# Interface mutations in a minibinder against an enoyl reductase domain-containing protein

An arginine on one of the target's helices marked the binding site, where it lay against a phenylalanine of the starting design, a 94-residue minibinder. The target was an enoyl reductase (ER) domain-containing protein from leotiomyceta.

Target sequence: MKSVIVKAHPLRCEIIDTPIPQPGPDEVLIKVIFCASNPRDWKAPDHLIPGIEINQGNEMSGIVEAVGNNVYEFQKGDRVAAAHPMQTENGTYAEYATAPVNTCFLLPPNISFEEASTIPFALCTAAIGLYQRLKIPFPTSPESTQVQPPLIIYGGGSSIGAFTLKLAKFGRFEKVIVVCGSGRPYIESLGVATDFVDYRNCNVVSDLKAALGGKKCFHAVDAINDSNSFRHLSQVLAPEGSCISVYLPRLDYSDIPPWISVGITFFGTVHNENMDFAYALFRLVGRWIAEGKMSGHPYEVLPHGLESVERGLWMLKDGSVSAKKLIYKVSDTPGISPV

Starting binder sequence: SIDEFLENAVKKLKDLVDDDEDNDDEEFLEKLKRKAMVTFALVYFFLQKAEQRLAAGDDDDEEEIKRQKKIFKELLVILREIQQNIQRRLRAVR

Here is the predicted structure of the unmutated complex.
């Protein structure tokens, strides 16, 4: 089968021929219809894990080809979306990829493979931040009907920020304040945010305080993770009991004052301390989509399937992608039979 | 059968909650809360699969699927009661 290896110095991708992987006992083998890019896919070989040269694809939508011996929930022919474990062989930039069942969900009829490929990694990462790090009540919890203090989502134009906003709809908040830029039209269309602050203005802190209207705020999701986002959030969060969810596990957070808790959100925890949480979340997502309560992120399909992964990763590295995910139709790859 | 498996899982969880009703350890109660969340999501998933099969018109097993669906709905009611019990006990120890 065709598979993509992501390399660095310089950023480049190599399409190779490999055997089709076999699913482990608790895994499914998926015929990949669409795969999606995330910024980590170029960052890992570039500077996060020196010398790593693997398929860096982490999420997909497709059709179950085979299941491991312990798998009861899925069968051959099922339409699914799934996340592949980070930093392991047989990633999703391929004709076939494996996924553990705890990060796989069944697609209802009302979602396309395109839209579904945008969901597994970003939704789960957003959910860990919101429900495990900030400890907002999970949607199935009896407490999910309690009104929460204001929530700030810093970086609403990112897929993680946007999915956090969609998840916030399952709860009740006094305010949902989104810091965004050019992504605002999409974020507004979701109908969840109560207030918007443009990070391109020089008055972000005063705008956040005005949006809060004197209410205390204890919880922020920081999808940007830079010195500006830390400084802005530190000036508006309450002096006791505040927490910021962040996603860069190797970043130095010492610029965040020590009185603010830092919840480091890392998708890889779905294979250990968040294994049960991810299992539960992925059992709910299919129905949320069927009921119109969850949807995918905006996307652009790059031409020529897997041949465009290198170009897509350069677009992400250059910062030329805004408010959308880049996805690839695997069957459009030259040398792969159309299905 | 999947309905028997889920019935047994809910029963075991209910027995753990009822047998240890005087256990005020927050870490133990948080473990029960996680088990209840996972069990709820699993029953919910199979209820959804049953509903989708009935809507698709797979008549060969229609009566069996309807029987399972009824069981899954009853299990969700029991699980919500279990979740409320666990949450009440967590509030008491904080």
């Amino acid at each position: 089968m065709k598979s993509v290896i992501v390399k660095a110095h310089p950023l480049r991708c190599e399409i190779i021929d490999t055997p089709i992987p076999q699913p482990g006992p608790d895994e499914v083998l998926i015929k990949v219809i669409f795969c999606a890019s995330n910024p980590r896919d170029w960052k890992a070989p570039d500077h996060l894990i020196p010398g790593i040269e693997i398929n860096q694809g982490n999420e997909m939508s497709g059709i179950v080809e085979a299941v491991g011996n312990n798998v009861y929930e899925f069968q051959k022919g099922d339409r699914v979306a799934a996340a592949h474990p980070m930093q392991t062989e047989n990633g999703t930039y391929a004709e076939y990829a494996t996924a553990p069942v705890n990060t796989c969900f069944l697609l209802p009829p009302n979602i396309s493979f395109e839209e579904a490929s945008t969901i597994p990694f970003a939704l789960c990462t957003a959910a860990i931040g919101l429900y495990q790090r900030l400890k907002i009540p999970f949607p199935t919890s009896p407490e999910s009907t309690q009104v929460q203090p204001p929530l700030i989502i810093y970086g609403g134009g990112s897929s993680i920020g946007a999915f956090t906003l969609k998840l916030a709809k399952f709860g009740r908040f006094e305010k949902v304040i989104v810091v965004c830029g050019s992504g605002r039209p999409y974020i507004e269309s979701l109908g969840v945010a109560t207030d918007f602050v443009d990070y391109r203005n020089c008055n972000v802190v005063s705008d956040l305080k005005a949006a809060l209207g004197g209410k205390k705020c204890f919880h922020a999701v920081d999808a940007i993770n830079d010195s500006n986002s830390f400084r802005h959030l530190s000036q508006v969060l309450a002096p006791e009991g505040s927490c910021i969810s962040v996603y860069l596990p190797r970043l130095d957070y010492s610029d965040i004052p020590p009185w603010i808790s830092v919840g480091i959100t890392f998708f890889g925890t779905v294979h250990n301390e968040n294994m049960d949480f991810a299992y539960a979340l992925f059992r709910l997502v299919g129905r949320w989509i069927a009921e119109g309560k969850m949807s995918g992120h905006p996307y652009e399909v790059l031409p020529h399937g897997l041949e465009s992964v290198e170009r897509g990763l350069w677009m992400l590295k250059d910062g030329s992608v805004s408010a959308k995910k880049l996805i690839y139709k695997v069957s459009d790859t030259p040398g792969i039979s159309p299905v | 059968s999947i309905d028997e498996f889920l019935e047994n899982a809910v029963k075991k969880l209910k027995d753990l909650v009822d047998d240890d009703e005087d256990n005020d350890d927050e870490e133990f109660l948080e473990k029960l809360k996680r088990k209840a969340m996972v069990t709820f999501a699993l029953v919910y998933f199979f209820l959804q699969k049953a509903e989708q099969r009935l809507a698709a018109g797979d008549d060969d097993d229609e009566e069996e699927i309807k029987r399972q669906k009824k069981i899954f709905k009853e299990l969700l009611v029991i699980l919500r009661e279990i979740q409320q019990n666990i949450q009440r006990r967590l509030r008491a120890v904080r």

All structures and outcomes were computed, and none was confirmed by experiment. Each variant was made from and compared with the baseline, the best design up to that point. All mutations were in the binder, which initially met the target through its second and third helices.

## L42->I

L42->I gave a far poorer predicted binder. The leucine, on helix 2, had rested against target E73 and Y279, whereas the variant could not be placed reliably. Isoleucine branches closer to the backbone and may have fitted this helical position less well.

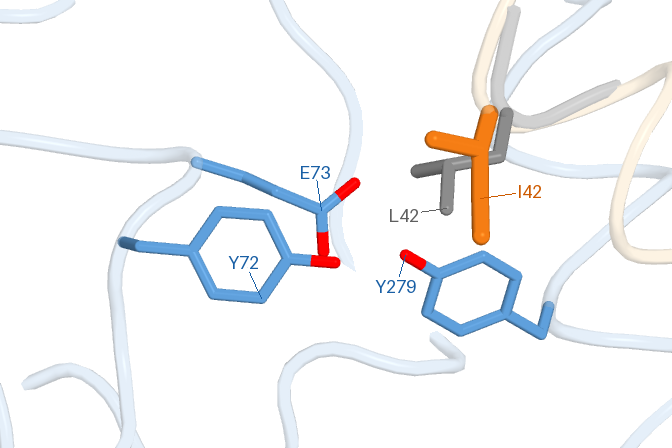
L42->I near target Y72, E73 and Y279, with the old side chain in gray, the new one in orange and target residues in blue. Throughout, dashed lines are the polar contacts of just the one model drawn; the text follows the consensus of the predictions, so the two can differ.

## A41->L

A41->L was predicted to destabilize the complex severely. The methyl group of A41, on helix 2, had sat against target A280. No dependable binding geometry emerged with leucine, plausibly because the closely apposed helices left too little room for it.

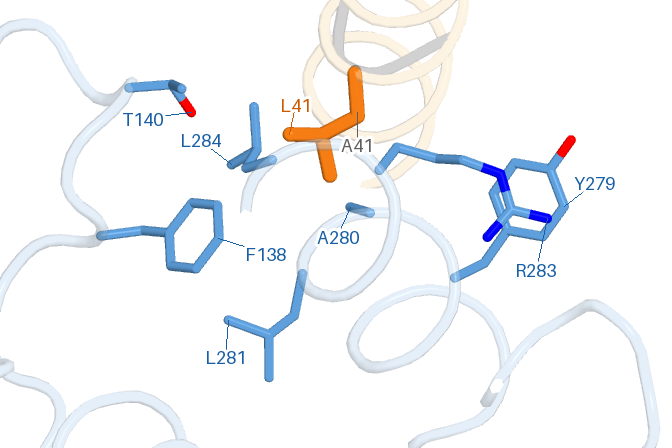
A41->L overlaid on the baseline pose, near target Y279, A280, R283 and L284.

## V38->F and R91->L

Together, V38->F and R91->L made a much poorer predicted binder. V38 on helix 2 had contacted target D276 and Y279, and R91 on helix 3 had formed a salt bridge with target E143. The variant's placement was uncertain, and either the added bulk or the lost charge could have been responsible.

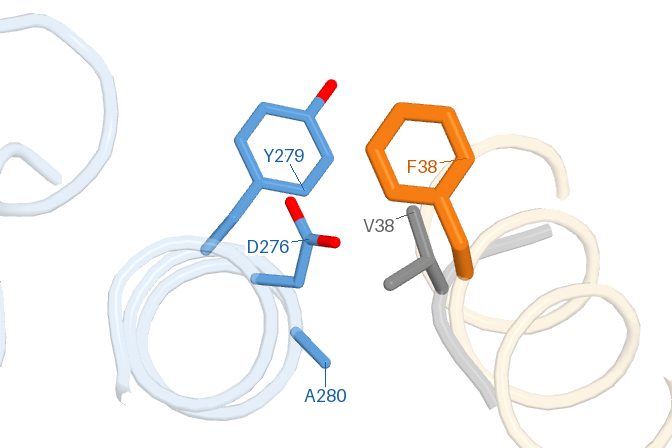
V38->F beside target D276, Y279 and A280.

## Q84->E

Q84->E was predicted to stabilize the complex and entered the baseline. Glutamine and glutamate both lay against target P142 from helix 3, so the contacts did not explain the gain. The mutation added a negative charge with almost no change in shape.

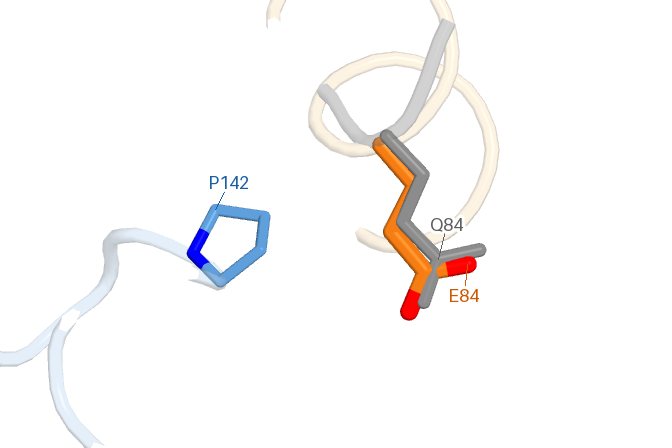
Q84->E beside target P142.

## F46->Y

With F46->Y, the design became a far poorer predicted binder. The phenylalanine on helix 2 had leaned on target Y72 and E73, but tyrosine kept no consistent contact. Binder E4 reached target Y72, while binder L47 left target R287, and binder Q48 and K49 lost their hydrogen bonds to the target backbone at R287 and E73, respectively. The added hydroxyl may have shifted the seating of the helix.

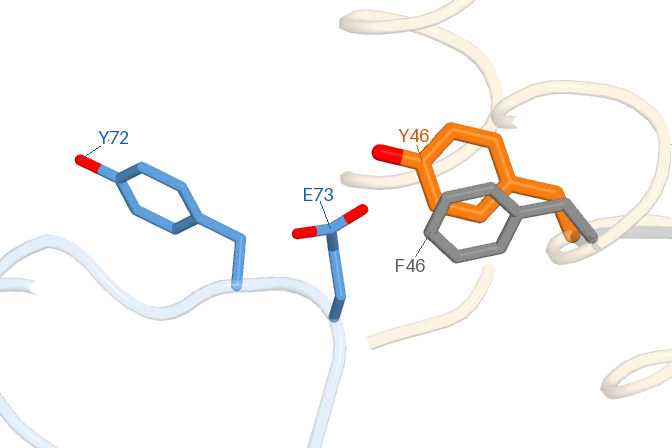
F46->Y beside target Y72 and E73.

## E84->Y

E84->Y was predicted to destabilize the complex greatly, and E84 was retained. Glutamate had touched target P142, but the tyrosine variant yielded no trustworthy arrangement of the two chains. Aromatic rings often stack well on proline, yet this position seemed to prefer a slimmer polar side chain.

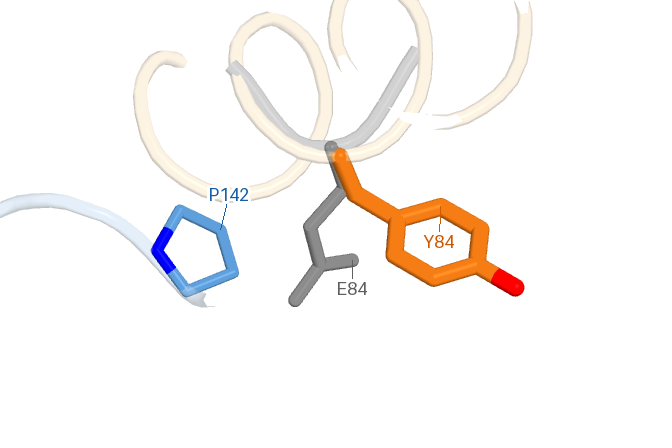
E84->Y beside target P142.

## A9->K and Q87->A

The combination of A9->K and Q87->A produced a better predicted binder, and both were carried forward. On helix 1, A9 had made no lasting target contact, and K9 only grazed target Y72. On helix 3, Q87 had packed against and hydrogen-bonded to target E143, whereas A87 merely brushed that residue and target P142.

Elsewhere, binder A41 gained contact with target R283 and binder Y44 with target W288, while binder L42 and F46 left target E73. Helix 2 may have settled more favorably, although neither mutation could be credited alone.

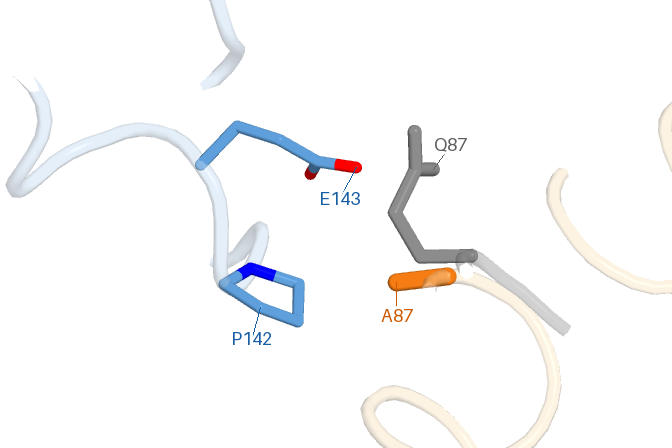
Q87->A beside target P142 and E143.

## V38->R and K49->Y

V38->R with K49->Y yielded a poorer predicted binder. R38 kept valine's contact with target Y279 and formed a salt bridge with target D276. Farther along helix 2, Y49 still touched target L106, but exchanged lysine's hydrogen bond to the target E73 backbone for bonds to target Q75 and D78. Binder A41 and Y44 lost target R283 and W288, respectively. The new polar contacts apparently did not repay these losses, though the mutations were not tested separately.

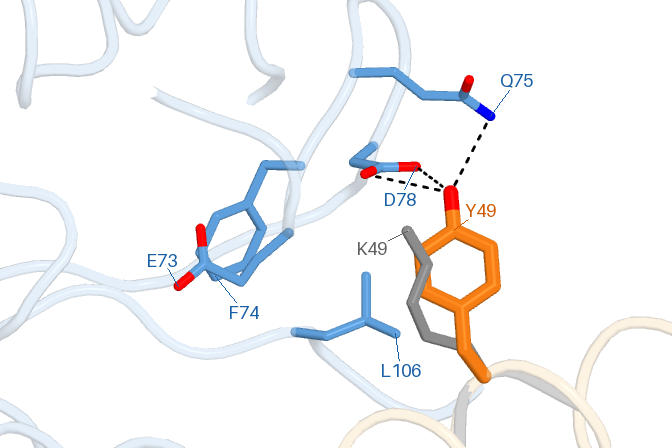
K49->Y among target E73, F74, Q75, D78 and L106.

## F40->T

F40->T was predicted to stabilize the complex and joined the baseline. Both side chains met target T140 from helix 2. Binder Y44 now also reached T140 and gave up target W288, and binder L47 lost contact with target R287. Removing the large ring may have allowed Y44 closer to this target loop.

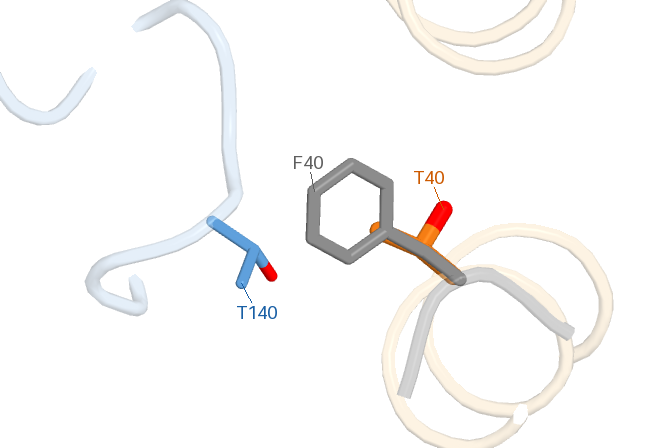
F40->T beside target T140.

## F45->D and K49->R

The variant carrying F45->D and K49->R was a poorer predicted binder. F45, on helix 2, had nestled among target E73, F74, L106 and R283. Aspartate formed a salt bridge with R283, but lost the hydrophobic contacts and brought a negative charge close to E73. Binder R49 preserved lysine's contacts, while binder Q48 lost target G286 and its hydrogen bonds to the target backbone at L106 and R287. These changes made D45 the likelier cause, without isolating it.

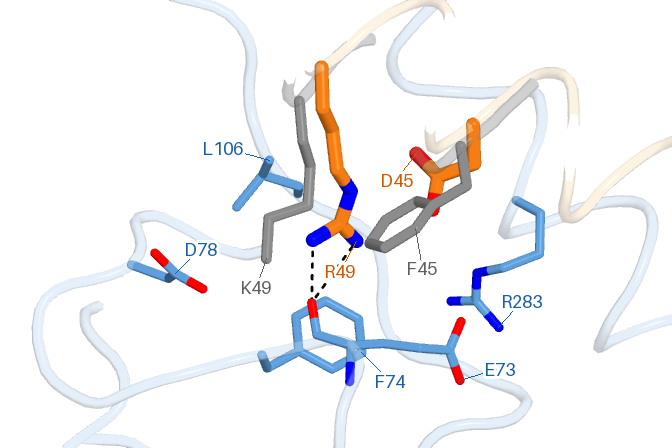
F45->D and K49->R among target E73, F74, D78, L106 and R283.

## F45->H

On its own, F45->H was predicted to destabilize the complex. Histidine kept contact with target E73, F74 and R283 and added a hydrogen bond to the E73 backbone, but no longer reached target L106. Binder L42 and F46 regained target E73, and binder A41 traded target L284 for Y279, while binder M37 and T40 lost target F277 and T140, respectively. The smaller, more polar ring may have drawn the helix toward E73 at the expense of packing elsewhere.

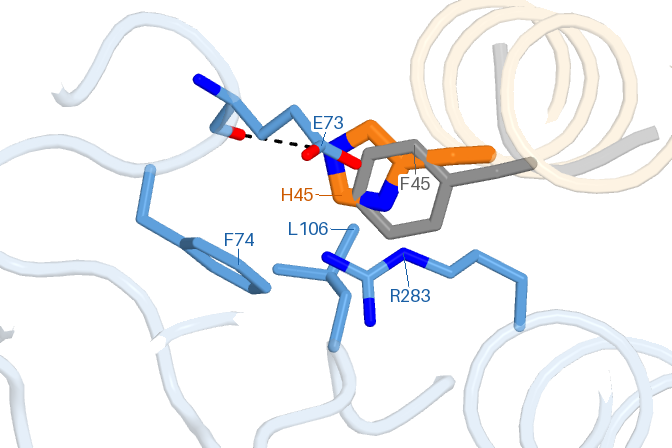
F45->H among target E73, F74, L106 and R283.

## A41->V and L42->K

Pairing A41->V with L42->K gave a far poorer predicted binder. V41 added target Y279 to alanine's contacts with target A280, R283 and L284. K42 stayed against Y279 and hydrogen-bonded to it and to target Y72. Binder F46 regained target E73, but binder M37 lost target F277, and binder T40 and Y44 both left target T140. Extra bulk at position 41 may have displaced the helix, consistent with A41->L, although the new charge at position 42 could also have contributed.

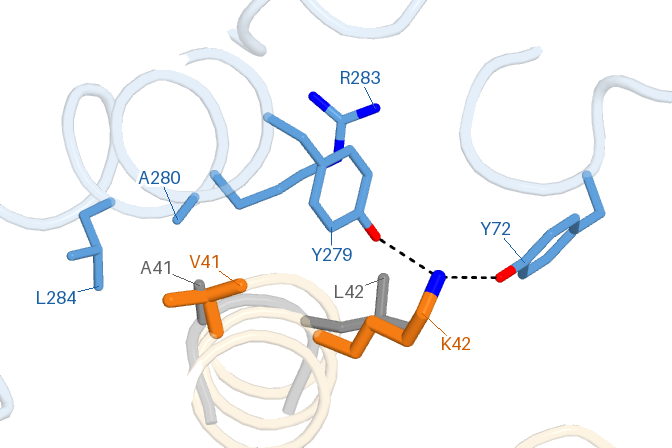
A41->V and L42->K near target Y72, Y279, A280, R283 and L284.

## F45->L

F45->L was predicted to destabilize the complex strongly. Phenylalanine had spanned target E73, F74, L106 and R283, whereas the leucine variant had no reliable position on the target. Hydrophobicity alone therefore seemed insufficient, and the site probably favored a broad, flat ring against the target's arginine and phenylalanine.

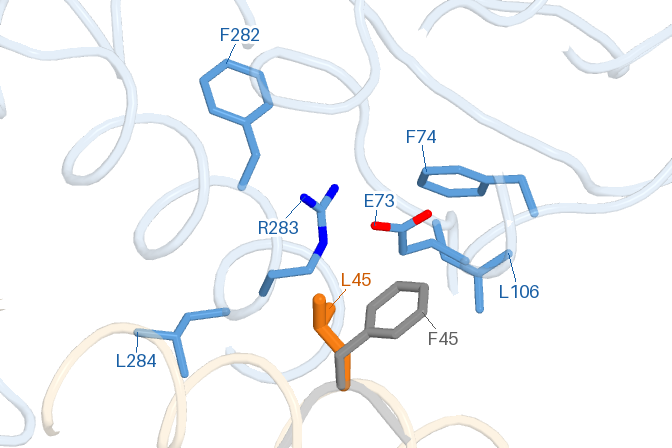
F45->L overlaid on the baseline pose, near target E73, F74, L106 and R283.

## R80->N

R80->N left predicted stability essentially unchanged, and the baseline kept R80. The arginine on helix 3 had rested on target P142, which the shorter asparagine only skimmed. This contact appeared to contribute little.

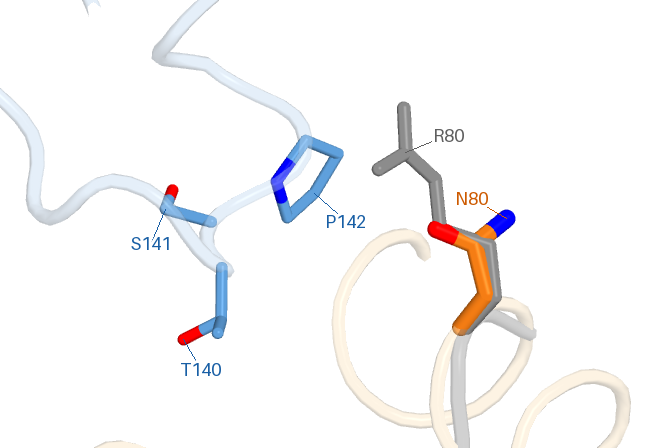
R80->N near target T140, S141 and P142.

## T40->E

T40->E resulted in a poorer predicted binder. Glutamate replaced threonine's packing against target T140 with a hydrogen bond, and binder Y44 lost its contact with T140. As with phenylalanine, a larger side chain at position 40 may have kept Y44 from the loop.

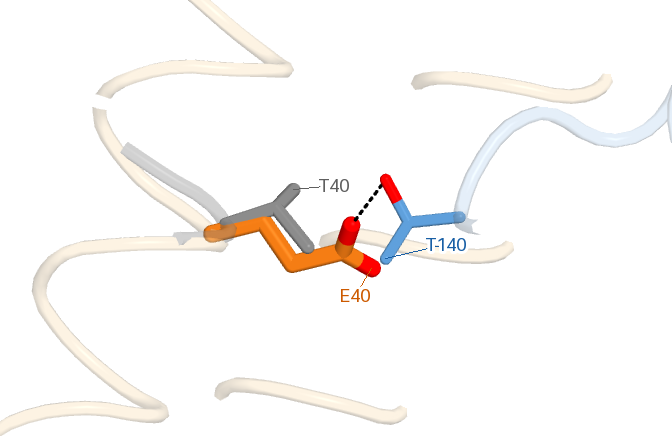
T40->E beside target T140.

## The design with A9->K, F40->T, Q84->E and Q87->A

The best design overall carried these four mutations and was a far better predicted binder than the start, with a confidently modelled interface.

Final binder sequence: SIDEFLENKVKKLKDLVDDDEDNDDEEFLEKLKRKAMVTTALVYFFLQKAEQRLAAGDDDDEEEIKRQKKIFKELLVILREIQENIARRLRAVR

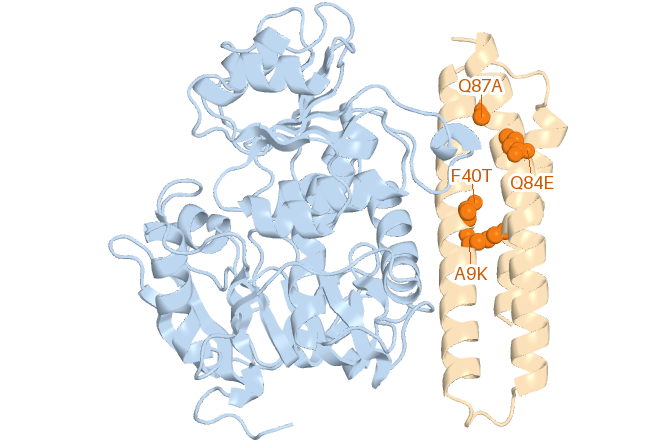
The final complex, with the target in pale blue, the binder in pale orange and the side chains that differ from the start as orange spheres.

## What the predictions favored

The predictions favored an interface carried by binder helix 2, with M37, V38, A41, L42 and Y44 laid along the target helix spanning D276 to R287. Binder F45 lay among target E73, F74, L106 and R283, and outperformed both histidine and leucine. Alanine was preferred at position 41, leucine over isoleucine at 42, phenylalanine over tyrosine at 46, and compact threonine at 40.

Around this core, binder Q48 and K49 hydrogen-bonded to the target backbone, and binder R34 and E51 formed salt bridges with target D276 and R287, respectively. Helix 3 rested on target P142, with glutamate favored at binder position 84 and asparagine tolerated at 80. Binder K9 and A87 were favored as a pair.

The predictions argued against added bulk at binder positions 40, 41 and 84, and possibly at 38, which was changed only in double mutants. They also disfavored variants that gained hydrogen bonds or salt bridges while giving up the close packing of helix 2.